Client: Which surface does this nanobody cover? The target is S-adenosyl-L-homocysteine hydrolase from Erythrobacteraceae, possibly just one domain.

Target sequence: MAMLVGAAVPVHAASDYSSAEKLRKLDIMLMVTALRCRHGSQNFQRDYEKFSAAHNVTMQGAAKTLQASYATKAGAKGARRQLDTISVGMANRYGQGHPWLECAELKQVTQNLAADRDSSRLLAAADELLANSRPAKFAMKR

Starting nanobody: DVQLQESGGGLVQAGGSLRLSCAASGSIDDFILMGWWRQAPGKEREFVARINSLGRIKLADSVKGRFTISIDSAENTLALQMNRLKPEDTAVYYCFALKKNYYWGQGTQVTVSS

Folding the sequences together gives this model.
């Protein structure tokens, strides 16, 4: 039976790669900033662990979706390299601090996300927390 | 439960000033922060400024020295004073508040003509 799934492509299928990427980036951003903030009164590594545990199934699903998407284009080893590229890019982008959140605010956000068992709200959080503000980077000389 | 309404947008010549206001309904006593984001046509939403409940401010590099953010807790309002406006400041400006959830206003258009 050769019916086009795309005749009524679900909105979820059309955005699954984009959604998975946002969730992966959110997870890495929280992990990197938790590591950066670990020295001081606003350490939230334990809150990040709770977040990770609370949303493990959703985050594993996102990783599988990304790997499957990348493997279609680049094979399994290429997919792993693409996932690593995301991790390196996020570490570079957030390693010197979040562009508009300080450690205290990141702690509260991480606590709120860890307490919210409804993983469907993570996409909204990713949209707000990863929304484009210029990454901290050195001035470009031209 | 928190509703945000922006006002103060409009058309202004380059070099001019505008003051945006954001009225909040309901209790806003326990917010983590409030702020302003903007979206120009064809671009992603861009952070502009935010202030937290302790009064700590962050501004985007592109607006430092030109924009000032403040909050009036008694009036439940957030303000953005925009000076020395440039055509690249043209955008819809959105108020937001972060508590447990994220709350956004409907946006107000700012247009800076050269």

Consultant: It covers a target loop bearing Trp100 and Glu102, and helical surface including Glu105, Val109, Ala125 and Glu128, a mixture of hydrophobic and acidic side chains. Numbering is sequential along each chain, without an antibody scheme. Every structure and outcome here is computed, with no affinity measurement behind it.

Client: What does L98I do in the binder's CDR3?

Consultant: Predicted affinity rises sharply, and this variant becomes the incumbent. Leu98 only grazes target Val109, whereas Ile98 rests against target Glu128. The side chains are the same size, so the different branching probably fits better.

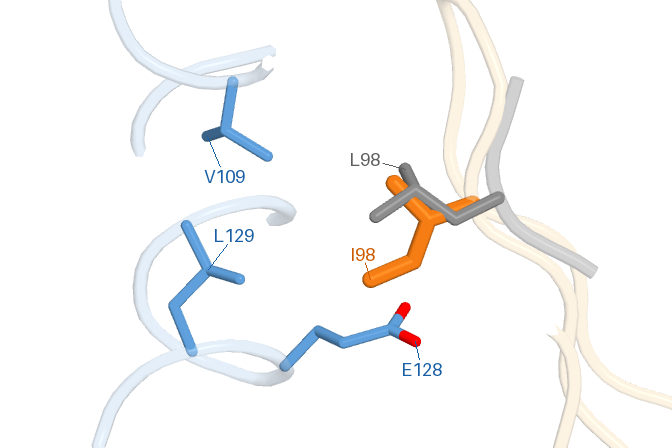
L98I with target Val109, Glu128 and Leu129, showing the old side chain in gray, the new in orange and target residues in blue. Each close-up shows one of several predicted models, with close polar atoms joined by dashes; the discussion ignores those that don't recur across predictions.

Client: And L33H, in CDR1?

Consultant: The calculation strongly disfavors it. Leu33 lies against target Leu101 and Glu105; with histidine, no reliable binding arrangement emerges. A flat, polar ring may be a poor substitute for leucine's nonpolar branches.

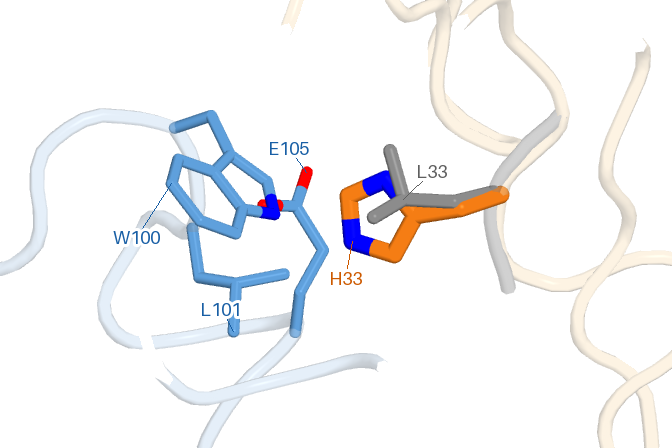
L33H superimposed on the incumbent's pose, with target Trp100, Leu101 and Glu105.

Client: How does K99Y fare in CDR3?

Consultant: It is expected to reduce affinity, so Lys99 stays. Both lysine and tyrosine merely brush target Asn112, and the contacts leave the loss unexplained.

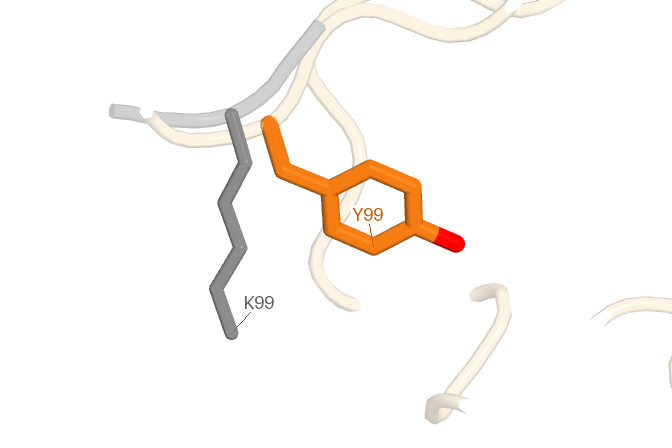
K99Y, with no target residue near enough to draw.

Client: What about I32Y in CDR1?

Consultant: Predicted affinity falls steeply. Ile32 nestles against target Glu105, Gln108 and Val109, while the tyrosine variant cannot be placed with confidence. The ring is plausibly too bulky for that helical face.

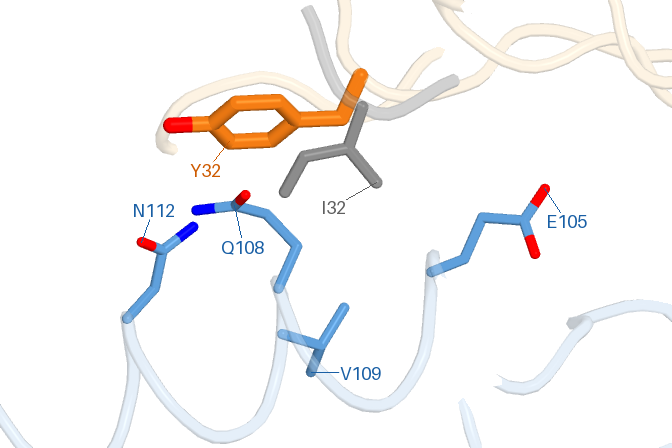
I32Y with target Glu105, Gln108, Val109 and Asn112.

Client: What happens with R56L in CDR2?

Consultant: By the model, this variant is far less likely to bind. Arg56 has only marginal contact with target Glu102, yet leucine leaves the complex uncertain. Losing positive charge near an acidic patch may matter, though so faint a contact hardly explains the size of the effect.

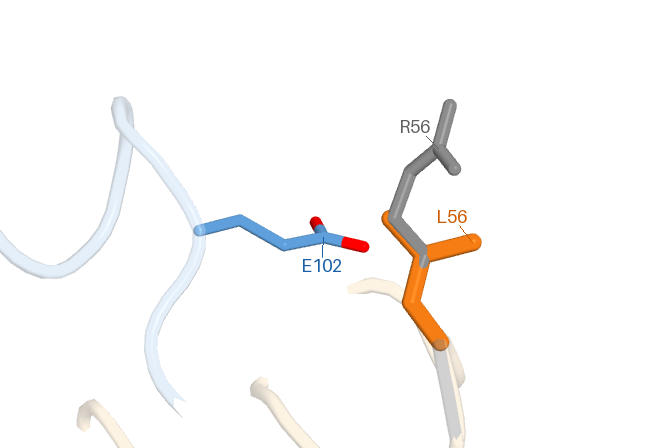
R56L overlaid on the incumbent's pose, beside target Glu102.

Client: And Y102R in CDR3?

Consultant: It is predicted to be strongly deleterious. Tyr102 spreads across target Ala124, Ala125, Glu128 and Leu129. Arginine engages only Glu128, through packing, a salt bridge and a hydrogen bond to its backbone. Those polar gains apparently cannot repay the lost hydrophobic coverage.

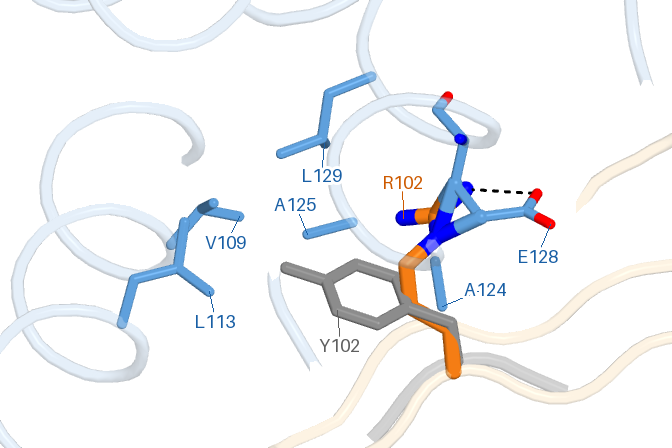
Y102R with target residues including Ala124, Ala125, Glu128 and Leu129.

Client: What does Y102V do at the same position?

Consultant: It is expected to reduce affinity greatly. The tyrosine's broad contact gives way to a complex with no dependable geometry. Valine is hydrophobic, but probably too short to span that stretch of target helix.

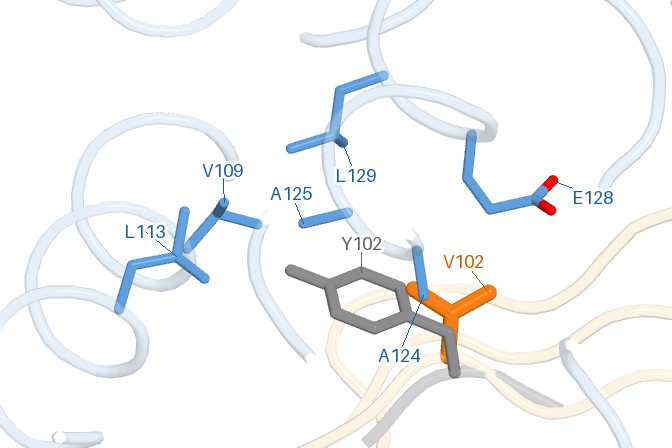
Y102V beside target residues including Ala124, Ala125, Glu128 and Leu129.

Client: How about R50A in CDR2?

Consultant: The edit is predicted to be neutral, and the incumbent keeps Arg50. The arginine hydrogen-bonds to the backbone of target Trp100 and forms salt bridges with target Glu102 and Glu105; alanine makes no lasting contact. New salt bridges may compensate, from binder Arg45 to target Glu128 and binder Lys58 to target Glu102.

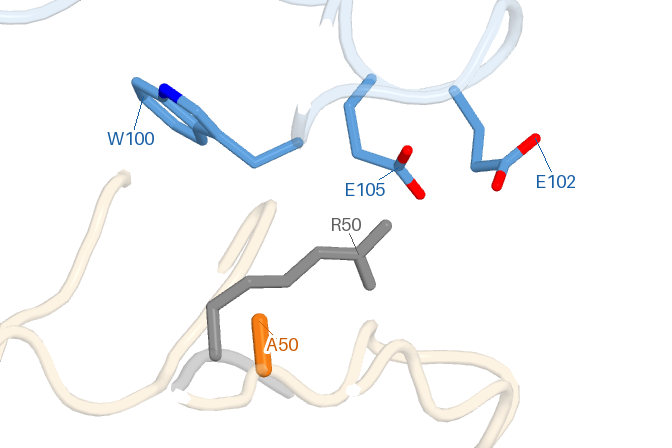
R50A with target Trp100, Glu102 and Glu105.

Client: What comes of L33M in CDR1?

Consultant: Predicted affinity falls a long way. Where leucine meets target Leu101 and Glu105, methionine yields no convincing complex. Taken with the histidine variant, this suggests that leucine's shape matters and hydrophobicity alone is insufficient.

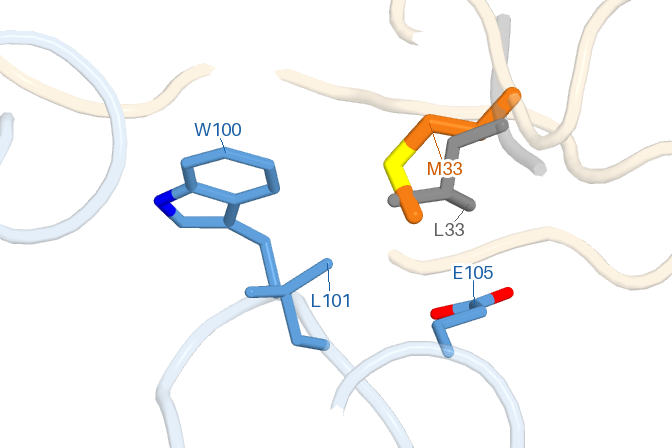
L33M with target Trp100, Leu101 and Glu105.

Client: And N52M in CDR2?

Consultant: It is heavily disfavored by the calculation. Asn52 hydrogen-bonds to target Glu105, and with methionine the binder's placement becomes doubtful. Methionine's side chain cannot donate that bond, a likely reason.

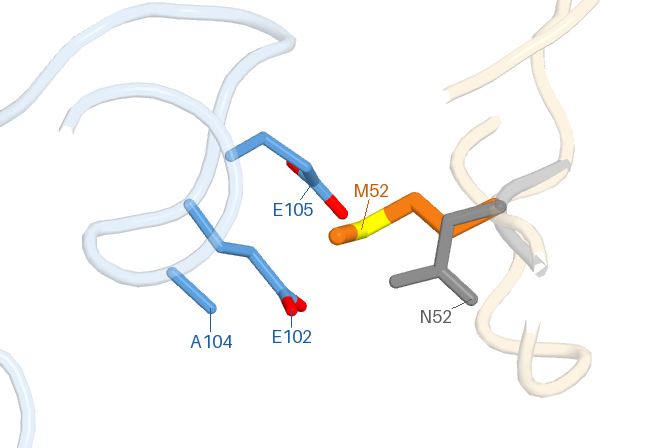
N52M superimposed on the incumbent's pose, with target Glu102, Ala104 and Glu105.

Client: What about Y102F in CDR3?

Consultant: It is expected to enhance affinity, and joins L98I in the incumbent. Phenylalanine keeps the contacts with target Ala125, Glu128 and Leu129 but drops Ala124. Given the arginine and valine variants, this patch seems to suit an aromatic ring, with no need for the hydroxyl. The binder also shifts on the target, so the gain may not be purely local.

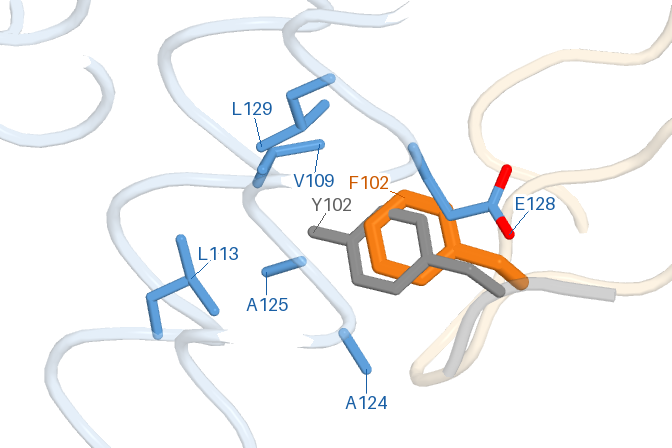
Y102F with target residues including Ala124, Ala125, Glu128 and Leu129.

Client: How does N52W+R56H fare in CDR2?

Consultant: The pair makes binding much less likely, by the model. In the incumbent, Asn52 touches and hydrogen-bonds to target Glu105, and Arg56 now forms a salt bridge with target Glu102. The variant has no trustworthy placement. Added bulk or lost polar pairing could be responsible, and neither edit can be singled out.

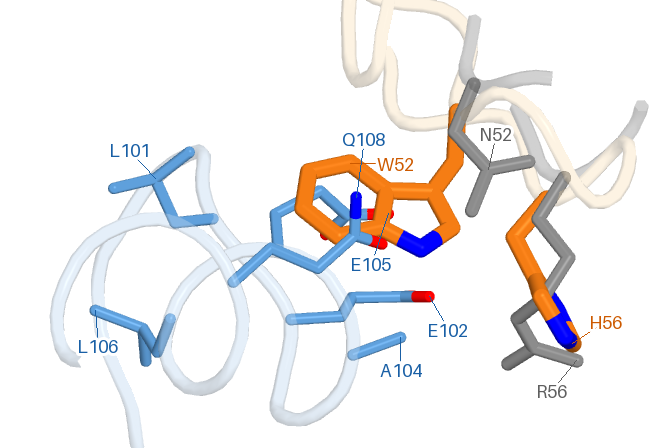
N52W+R56H overlaid on the incumbent's pose, with target residues including Glu102, Glu105 and Gln108.

Client: And L33K+I98L, across CDR1 and CDR3?

Consultant: Together they are predicted to be highly deleterious. The incumbent's Leu33 sits against target Glu105 and its Ile98 now against target Trp100; the variant finds no clear way to dock. Lysine might seem suited to a neighboring glutamate, but other replacements of Leu33 fare poorly and I98L undoes an earlier gain, so both edits are suspect.

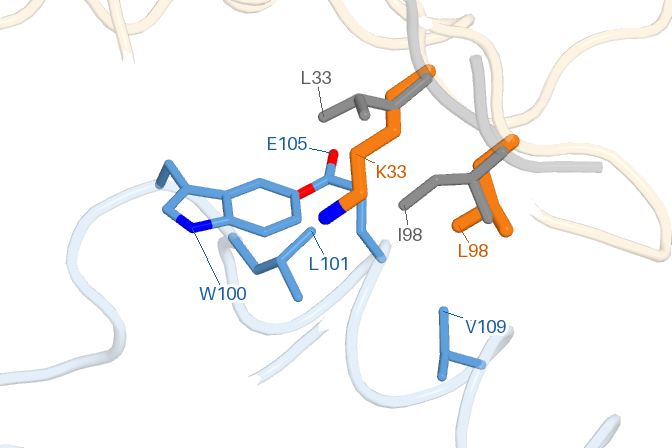
L33K+I98L superimposed on the incumbent's pose, with target Trp100, Leu101, Glu105 and Val109.

Client: What does R56S+K58R do in CDR2?

Consultant: Predicted affinity is essentially unchanged, and neither edit is kept. Ser56 only skims target Glu102, losing the salt bridge. Arg58 retains lysine's packing against target Pro99 and Trp100, adds hydrogen bonds to the backbone of target His98 and Pro99, and pairs with Glu102 itself. Moving the salt bridge between binder positions may explain the balance.

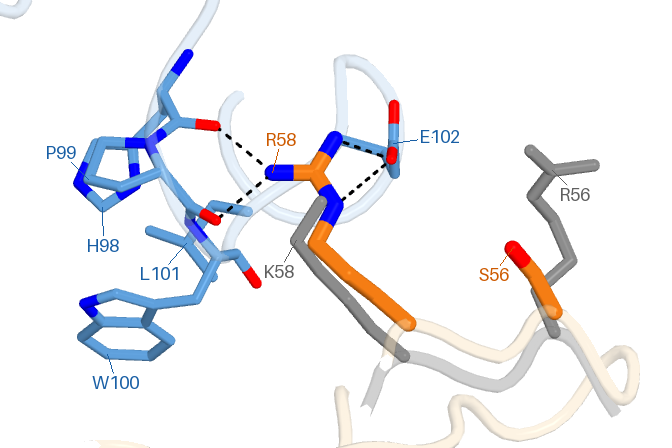
R56S+K58R with the target loop from His98 to Glu102.

Client: What about L54D+N101G, in CDR2 and CDR3?

Consultant: The calculation favors this pair, and both edits enter the incumbent. Neither Leu54 nor Asp54 makes persistent contact with the target, and Gly101 loses Asn101's glancing touch on target Arg121. The contacts do not explain the gain, nor is it clear which edit supplies it.

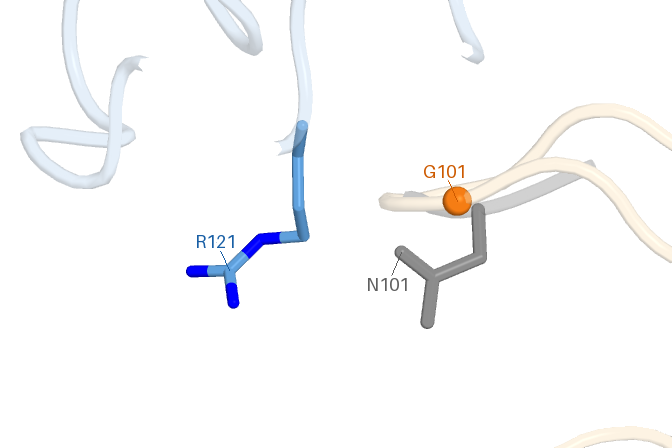
The N101G edit, with target Arg121.

Client: And I32S+R50K, in CDR1 and CDR2?

Consultant: Predicted affinity falls sharply, so the incumbent stands. Ile32 leans on target Glu105, Gln108 and Val109, while Arg50 bonds to the target's Trp100 backbone and pairs with Glu105. The variant gives no credible complex. The neutral R50A result points toward lost isoleucine packing, but lysine is a different replacement in a different background, so the cause remains open.

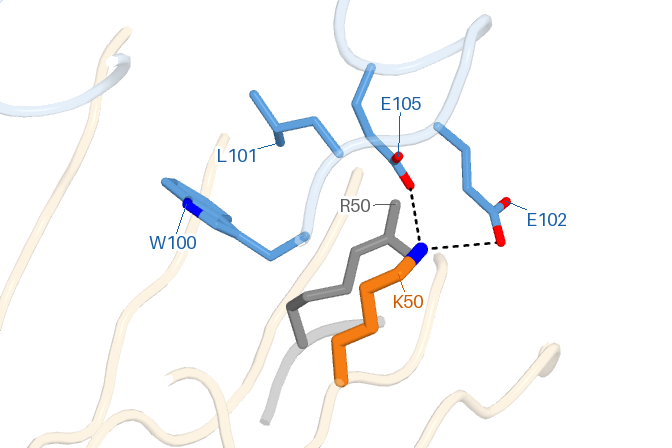
The R50K edit, with target Trp100, Leu101, Glu102 and Glu105.

Client: Which design comes out best overall?

Consultant: The one carrying L54D+L98I+N101G+Y102F. Its predicted affinity is far above the starting design's, and its interface is modelled with confidence.

Final nanobody: DVQLQESGGGLVQAGGSLRLSCAASGSIDDFILMGWWRQAPGKEREFVARINSDGRIKLADSVKGRFTISIDSAENTLALQMNRLKPEDTAVYYCFAIKKGFYWGQGTQVTVSS

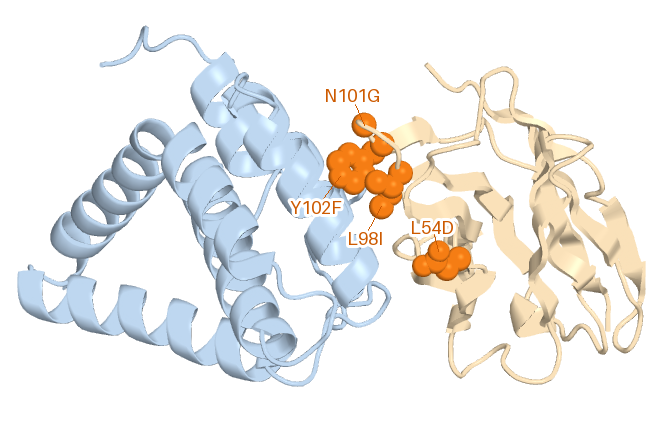
The final complex, with the target in pale blue, the binder in pale orange and the side chains changed from the start as orange spheres.

Client: What does this target want from a binder?

Consultant: The predictions favor a largely hydrophobic cradle for target Trp100, formed by binder Trp37, Phe47, Phe96 and Ile98 along with Lys58. Isoleucine is preferred to leucine at binder position 98. Around target Glu105, they favor the binder's branched, nonpolar Ile32 and Leu33, plus a small hydrogen-bond donor, Asn52. Over target Ala125, Glu128 and Leu129, they favor an aromatic ring at binder position 102, preferably phenylalanine, with binder Trp104 hydrogen-bonding to Glu128.

Positive charge in CDR2 appears to suit target Glu102 and Glu105, with some freedom in placement: losing binder Arg50 or Arg56 is predicted to be neutral in variants where other salt bridges form. The calculations argue against tyrosine at binder positions 32 and 99, leucine at 56, replacing Leu33, putting large hydrophobic residues at 52, and trading the ring at 102 for a short side chain or a salt bridge.